# Fitting an antibody to a cyclophilin-like domain

How can an antibody grip a surface of loops and short helical stretches where charged and amide side chains lie among alanines and prolines? Polar groups that lose their water need new partners, while small nonpolar groups offer little area to bury. This is the problem posed by a cyclophilin-like domain-containing protein from an unclassified Tessaracoccus.

The target sequence, possibly one domain of the protein: MTLRFLTAFALTAVAATVSACSTAGGSEMTLDLSLNTTPAMVAQLPDTLSFSDRMGTAQVAQLPDALNVAGDPMTNYEPGDVGYSPVERSLVVFLTAGAGEAAADLVKVGRVDSGLGDLSNCVLDCEVALVSTVTPTVS

The starting antibody Fv: VH: EVQLVESGGGLVQPGGSLRLSCAASGFTLSEHSLSWVRQAPGKGLEWVATIYGSKGVAYYLDSVKGRFTISRDSSKNTLYLQMNSLRAEDTAVYYCAPSPNSPLGYWGQGTLVTVSS VL: DIQMTQSPSSLSASVGDRVTITCKASQNTDNPVAWYQQKPGKAPKTLIYLTSILQTGVPSRFSGSGSGTDFTLTISSLQPEDFATYFCLQDSGESSTFGQGTKVEIK

Co-folded model of the target and the binder:
Amino acid sequence: MTLRFLTAFALTAVAATVSACSTAGGSEMTLDLSLNTTPAMVAQLPDTLSFSDRMGTAQVAQLPDALNVAGDPMTNYEPGDVGYSPVERSLVVFLTAGAGEAAADLVKVGRVDSGLGDLSNCVLDCEVALVSTVTPTVS
Amino acid sequence: EVQLVESGGGLVQPGGSLRLSCAASGFTLSEHSLSWVRQAPGKGLEWVATIYGSKGVAYYLDSVKGRFTISRDSSKNTLYLQMNSLRAEDTAVYYCAPSPNSPLGYWGQGTLVTVSS
Amino acid sequence: DIQMTQSPSSLSASVGDRVTITCKASQNTDNPVAWYQQKPGKAPKTLIYLTSILQTGVPSRFSGSGSGTDFTLTISSLQPEDFATYFCLQDSGESSTFGQGTKVEIK
């Protein structure tokens, strides 16, 4: 009568702390604004932006000074895409995918790297700190 | 009502110093990029310096680098130009203006700086 | 070393004329141009910023266009109050360079 003990020690360090969501104020966002931009343009951005919902499609923040962004108009968009509207002098952060009118006046300037989830619950005048912005290499 | 008002001009000897002020009202100066532009008597416009954005990065005309410093005081909503080692060729009316990318189209009325022995 | 060359240096035109002022950059930098109006003894006034955006309060007879090295200010129908000197400015986002100016005289 021989008892064999089989000890399988599975090394499962699942430290998947999925951040469920940040629901409170003090939102932070990291942007990659390297498309159709220059370092001087990105340096003009304030430390915080005030976003408001646009029909559930996007979050929009007006800038104090204009950016000189040039490029082809956007024809489609996906969640996290960032456009610039010269007409409105605004950054437009898309929450949904689509095409057509919502992108018609926009030039794509980059994407959200992090913080998009917190922004999706904004209705009006939500202040968001821009923690890090990726700038194009100076030429 | 948006206004920019320059002050601090005057007569100064070569090698002297002056500090120009530009008091802003009707908007928060530190949110915008602002410039100093000068005009010698009977001449065209010459850009002197710009301070950009909320971070306050500054750029200068080559001939004034090291002699002039653009700065601002957010608590007083005022832009400054500190001018040191002044030369006769610095004689001009000095204007305070929003940078060219600003929707603010208002210029100050200017302040005269005369550098003469 | 960007230089902005305006042409003409002066012009005379009648009320109602279409007036075109050009500004040429010494290099193609893709930087925008602004346009300013100055009357004698007065501070300059912004007409156009970012090459083609009309400043608030400026009449729609003024327009700006251009790209590369060639930029234009157009007055579609000259008015008596448009008698002034006009300057272009190219803004690199680090430095700025004015053109030499164009004096517009009526008649």
């Amino acid at each position: 009568m021989t008892l064999r003990f089989l000890t399988a020690f599975a090394l499962t360090a699942v430290a998947a702390t999925v951040s469920a969501c940040s629901t409170a104020g003090g939102s932070e966002m990291t942007l990659d604004l390297s498309l159709n931009t220059t370092p001087a343009m990105v340096a003009q951005l304030p430390d915080t932006l005030s976003f408001s919902d646009r029909m559930g499609t996007a979050q929009v923040a007006q800038l104090p000074d204009a950016l000189n962004v040039a490029g082809d108009p956007m024809t489609n968009y996906e969640p996290g895409d960032v456009g610039y509207s010269p007409v409105e002098r605004s950054l437009v952060v898309f929450l949904t995918a689509g095409a057509g009118e919502a992108a018609a006046d926009l030039v794509k300037v980059g994407r959200v790297d992090s913080g998009l989830g917190d922004l999706s619950n904004c209705v009006l005048d939500c202040e968001v700190a821009l923690v890090s912005t990726v700038t194009p290499t100076v030429s | 009502e948006v206004q920019l008002v320059e002050s601090g001009g005057g007569l100064v000897q070569p090698g002297g110093s002056l500090r120009l002020s530009c008091a802003a009202s009707g908007f928060t100066l530190s949110e915008h990029s602002l410039s100093w532009v000068r005009q010698a008597p009977g001449k065209g416009l010459e850009w002197v310096a710009t301070i950009y954005g909320s971070k306050g990065v500054a750029y200068y005309l080559d001939s004034v680098k090291g002699r002039f410093t653009i700065s601002r005081d957010s608590s007083k909503n005022t832009l400054y130009l500190q001018m040191n080692s002044l030369r006769a060729e610095d004689t001009a009316v000095y204007y305070c203006a929003p940078s060219p990318n600003s929707p603010l189209g208002y210029w100050g009325q200017g302040t005269l700086v005369t550098v003469s022995s | 070393d960007i230089q902005m060359t305006q042409s003409p240096s002066s012009l005379s035109a009648s009320v109602g004329d279409r007036v075109t002022i050009t500004c040429k950059a010494s290099q193609n930098t893709d930087n925008p141009v602004a346009w300013y109006q100055q009357k004698p003894g007065k501070a300059p006034k912004t007409l156009i910023y970012l090459t083609s955006i009309l400043q608030t309060g400026v009449p729609s007879r003024f327009s700006g266009s251009g790209s590369g090295t060639d930029f234009t200010l157009t007055i579609s129908s000259l008015q008596p109050e448009d008698f002034a000197t006009y300057f272009c400015l190219q803004d690199s986002g680090e430095s700025s360079t004015f053109g030499q100016g164009t004096k517009v005289e009526i008649k």

Numbering runs sequentially along each chain, with antibody residues marked VH or VL. Each mutant is compared with the parent, the best design up to that point. All structures and binding effects here are computed estimates that no experiment has checked.

## VH S102T + VL Y49D

What follows from adding a methyl group in CDR-H3 and an acid in the VL framework?

The mutant is predicted to bind far worse. In the parent, VH S102 hydrogen-bonds to target D65, and VL Y49 has no stable contact. The mutant cannot be placed reliably on the target, so neither replacement can be singled out.

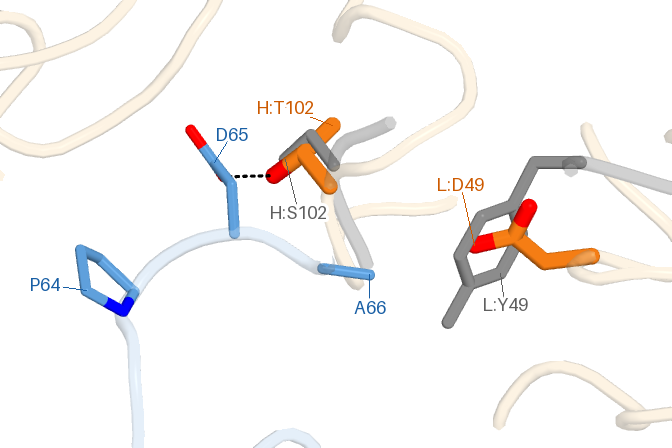
VH S102T + VL Y49D near target P64, D65 and A66, with old side chains gray, new ones orange and target residues blue. The close-ups each come from a single predicted structure, whose polar contacts are dashed; only those that persist from model to model count as bonds in the text.

## VH S33N + VL G93M

How does the interface respond when two small residues grow?

This pair scores below the parent. VH S33 bonds through its backbone to target D65, while VL G93 grazes target A40. Crowding is possible, but there is no dependable mutant pose to show it.

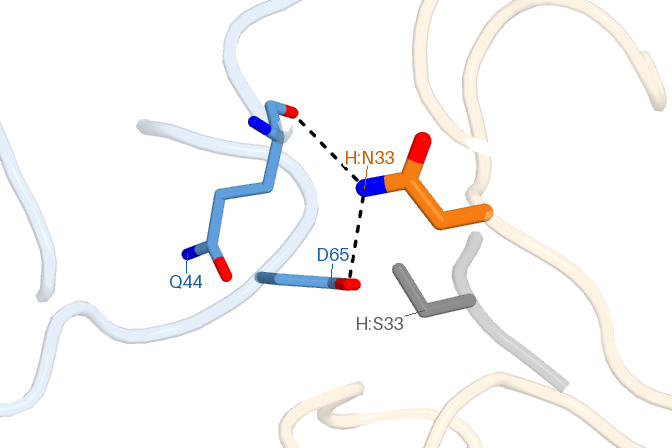
VH S33N beside target Q44 and D65.

## VH N101D

What happens when an amide in CDR-H3 becomes an acid?

The predicted loss is large. VH N101 hydrogen-bonds to target Q44 and the backbone of target A66. Although the mutant's pose is uncertain, aspartate plausibly suffers because its side chain cannot donate a hydrogen bond and brings negative charge near target D65.

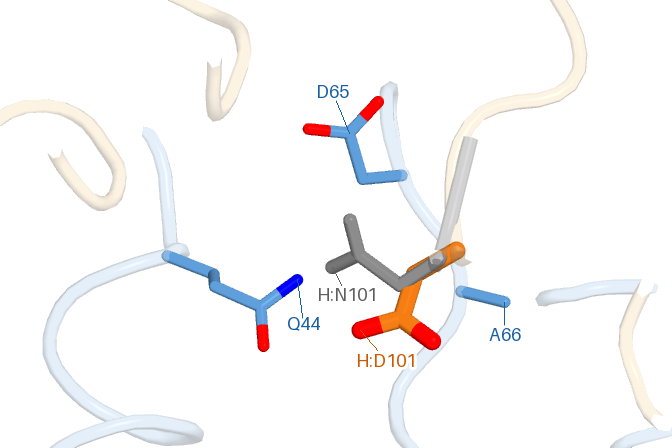
VH N101D with target Q44, D65 and A66.

## VL L50Q

How does glutamine compare with leucine in CDR-L2?

It is predicted to bind better, and this mutant becomes the parent. Leucine rests against target A66 and N68; glutamine keeps the first contact and hydrogen-bonds to the second. The backbone of VL D91 also gains a bond to target N68, suggesting that this amide is better served by polar partners.

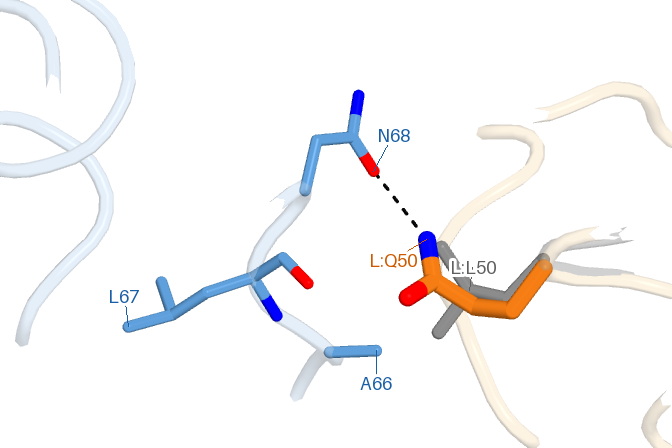
VL L50Q alongside target A66, L67 and N68.

## VH E31V

Does trading an acid for a nonpolar side chain matter in CDR-H1?

The mutant scores level with the parent and is not kept. Glutamate only brushes target P64 and D65, whereas valine sits against the proline. VH S54 also gains a bond to the backbone of target D47, yet these contacts bring no clear advantage.

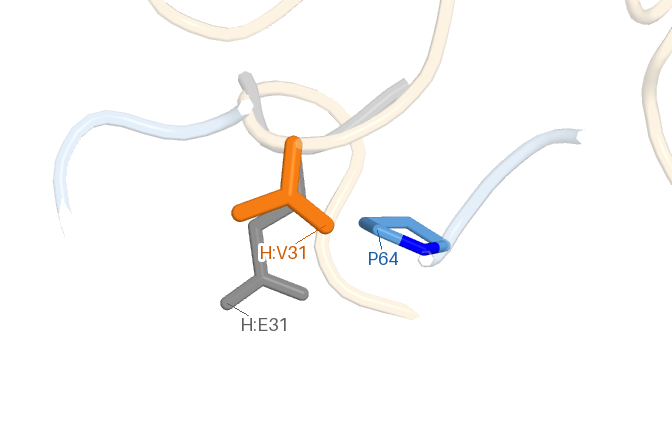
VH E31V next to target P64.

## VH E31K + VL Q50L

What if that charge is reversed while leucine returns to CDR-L2?

The combination is predicted to destabilize the complex. VH K31 stays as peripheral as the glutamate, while VL L50 retains contact with target A66 but loses the bond to target N68. Undoing the earlier gain may be enough to explain the result.

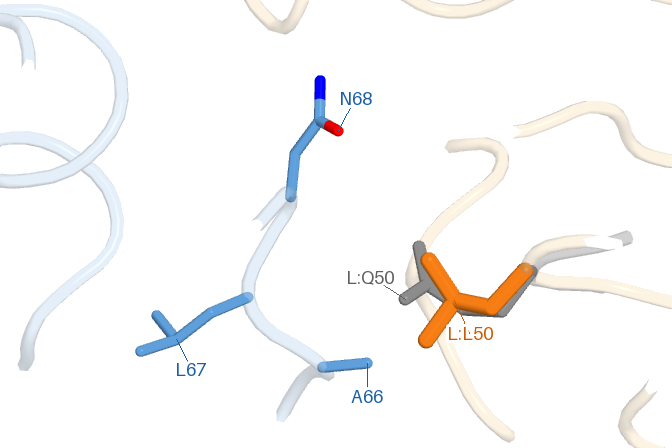
VL Q50L with target A66, L67 and N68.

## VH K55Y

What does an aromatic ring do in place of the CDR-H2 lysine?

This mutant scores far below the parent. VH K55 lies against target A43, bonds to the backbone of target L45 and forms a salt bridge with target D47. No trustworthy pose emerges for tyrosine, but losing the flexible, positively charged side chain is a likely cause.

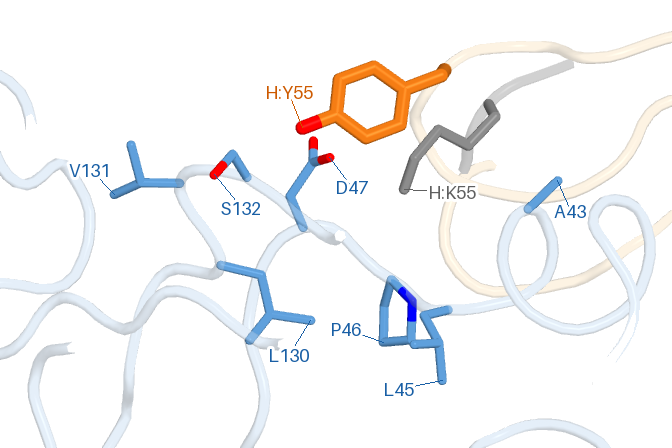
VH K55Y amid target residues including A43, L45, P46 and D47.

## VH S54N + VH A58T

What comes of modestly enlarging two CDR-H2 residues?

Predicted binding is essentially unchanged, so the parent stays. VH S54 bonds to the backbone of target L45, and asparagine bonds to target D47 instead, apparently an even trade. Neither residue at VH 58 engages the target consistently.

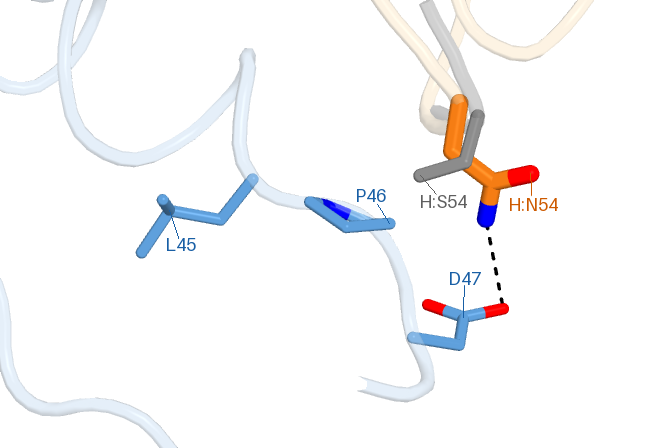
VH S54N near target L45, P46 and D47.

## VH H32Y + VL Q50L

How does a larger ring in CDR-H1 combine with leucine in CDR-L2?

Together they give a large predicted loss and leave the pose unresolved. In the parent, VH H32 fits against target P64 and D65 and hydrogen-bonds to the latter, while VL Q50 bonds to target N68. The drop exceeds what restoring leucine alone should cost, suggesting that tyrosine substitutes poorly for histidine.

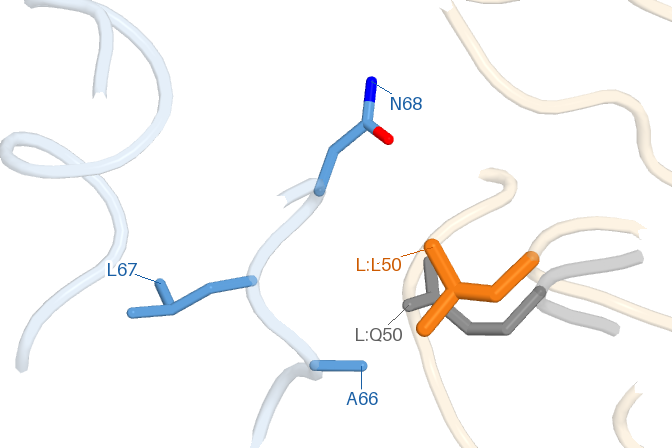
VL Q50L beside target A66, L67 and N68.

## VL P32F + VL Y49R

What is the effect of phenylalanine in CDR-L1 with arginine in the framework?

The mutant scores about the same and is set aside. VL F32 keeps proline's contact with target N68 and reaches target V69, while VL D30 meets target A70. However, VL R49 approaches the like-charged target R89, VL Q50 loses its contacts, and VL D91 loses its bond to target N68. These changes may cancel.

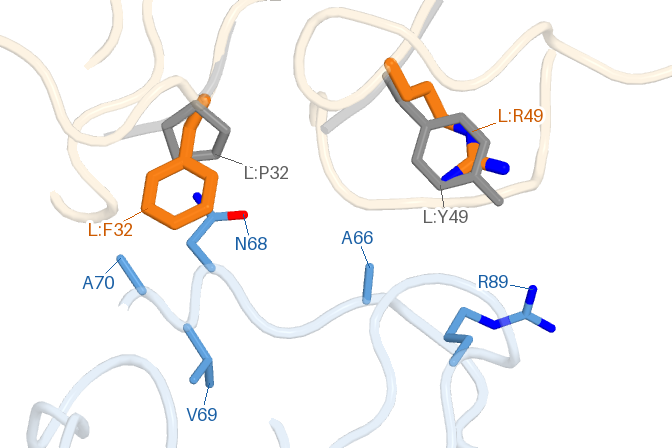
VL P32F + VL Y49R with target A66, N68, V69, A70 and R89.

## VH S102T + VL Y49G

How does threonine in CDR-H3 fare alongside a framework glycine?

The pair is predicted to stabilize the complex, and both replacements carry forward. VH T102 preserves serine's hydrogen bond to target D65 and adds packing against it. VL G49 gives up tyrosine's faint contacts with target A66 and R89.

The added packing may help, though neither replacement is tested alone. Since threonine also appears in VH S102T + VL Y49D, aspartate now looks the likelier source of that loss, although the parents differ.

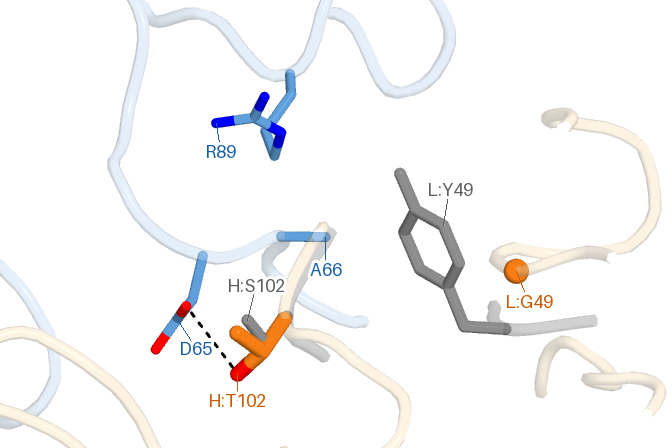
VH S102T + VL Y49G near target D65, A66 and R89.

## VH P103D + VL S92F

What results from an acid near a target arginine, plus a ring in CDR-L3?

The mutant is predicted to bind far worse. VH P103 presses against target R89, but aspartate scarcely reaches it and forms no salt bridge. VL F92 loses serine's light contact with target N68, which also loses its bond from VL D91 while gaining one from VH N101. Lost proline packing or rigidity could contribute, but the two replacements cannot be separated.

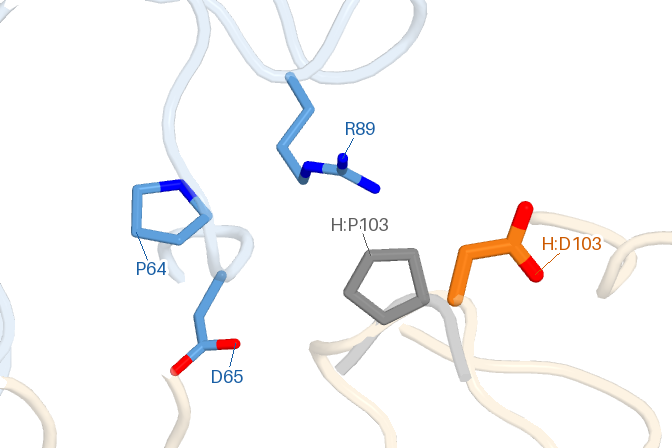
VH P103D with target P64, D65 and R89.

## VH S33D + VH G53Y

What happens with an acid in CDR-H1 and a tyrosine in CDR-H2?

A large predicted loss follows, with no convincing pose. In the parent, VH S33 bonds to target D65 through both backbone and side chain, and VH G53 skims target Q44. Repulsion between the aspartates, crowding by the ring, or both could be responsible.

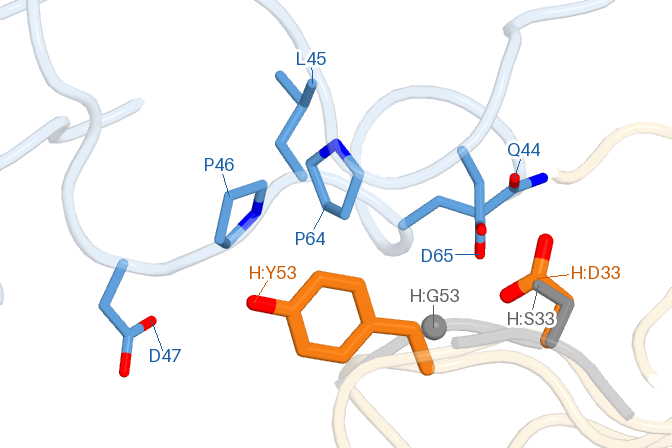
VH S33D + VH G53Y among target residues including Q44, D47, P64 and D65.

## VH S33G + VL G49Y

What if the same serine loses its side chain and the framework tyrosine returns?

There is a predicted gain, making this the new parent. VH G33 keeps only the backbone bond to target D65, and VL Y49 again grazes target A66 and R89. New hydrogen bonds link VH H32 to the target P64 backbone, VH S54 to target D47, and VH N101 to target N68. Meanwhile, VH K55 leaves target A43, and VH N101 loses one bond to the target A66 backbone. Glycine may let the loops settle differently, but its share of the gain is not isolated.

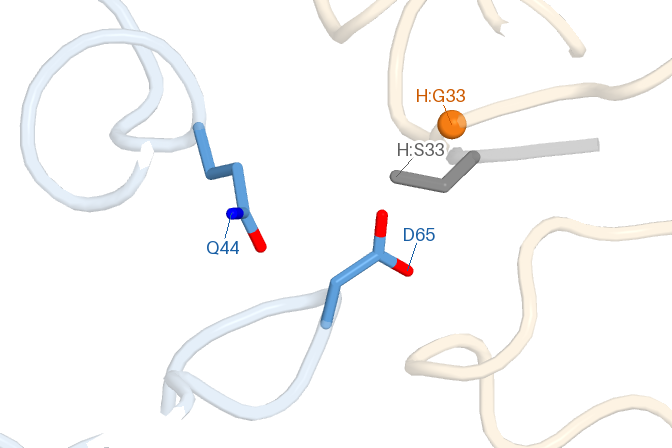
VH S33G beside target Q44 and D65.

## VH K55P + VH T102P

How do prolines in two contacting loops affect the complex?

The mutant scores far below the parent and has no reliable placement. It removes the side chains that join VH K55 to target L45 and D47, and VH T102 to target D65. Those losses, or proline's restriction of the backbone, could explain the drop.

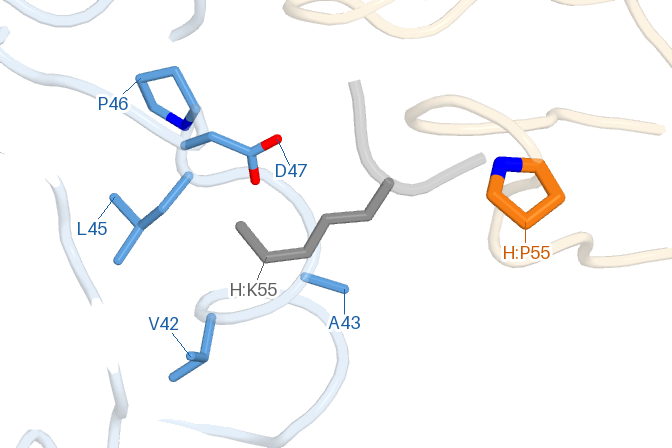
VH K55P near target V42, A43, L45, P46 and D47.

## What this target asks of a binder

The best design carries VH S33G + VH S102T + VL L50Q, with VL Y49 restored. It is predicted to bind far better than the start, and confidence in its modeled interface is moderate.

Its sequences: VH: EVQLVESGGGLVQPGGSLRLSCAASGFTLSEHGLSWVRQAPGKGLEWVATIYGSKGVAYYLDSVKGRFTISRDSSKNTLYLQMNSLRAEDTAVYYCAPSPNTPLGYWGQGTLVTVSS VL: DIQMTQSPSSLSASVGDRVTITCKASQNTDNPVAWYQQKPGKAPKTLIYQTSILQTGVPSRFSGSGSGTDFTLTISSLQPEDFATYFCLQDSGESSTFGQGTKVEIK

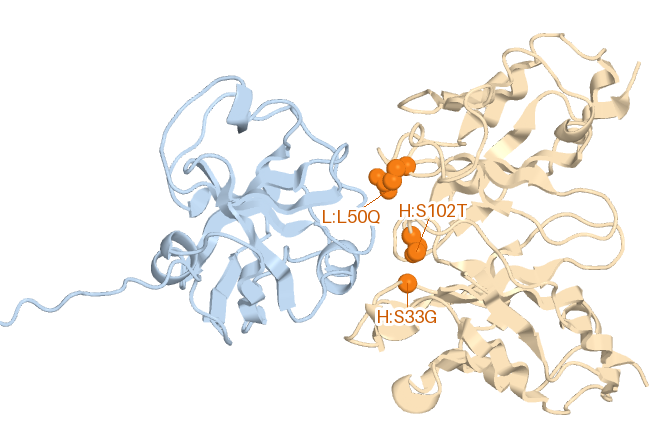
The whole final complex, with the target pale blue, the binder pale orange and side chains that differ from the start as orange spheres.

The predictions favor compact hydrogen-bonding partners around target D65: histidine at VH 32, the backbone of glycine at VH 33 and threonine at VH 102, the last two supported only by paired replacements. Target A66 and N68 suit neutral amides at VH 101 and VL 50, while target D47 suits lysine at VH 55. Packing from VH Y52 against target Q44 and VH P103 against target R89 supports this polar network.

VH 31, 54 and 58 appear tolerant of the replacements tried. The predictions argue against an acid at VH 101 and against giving up the VH K55 salt bridge. With less certainty, because the replacements come in pairs, they also disfavor larger residues at VH 32 and 33, proline at VH 102, and acids at VH 33, VH 103 or VL 49.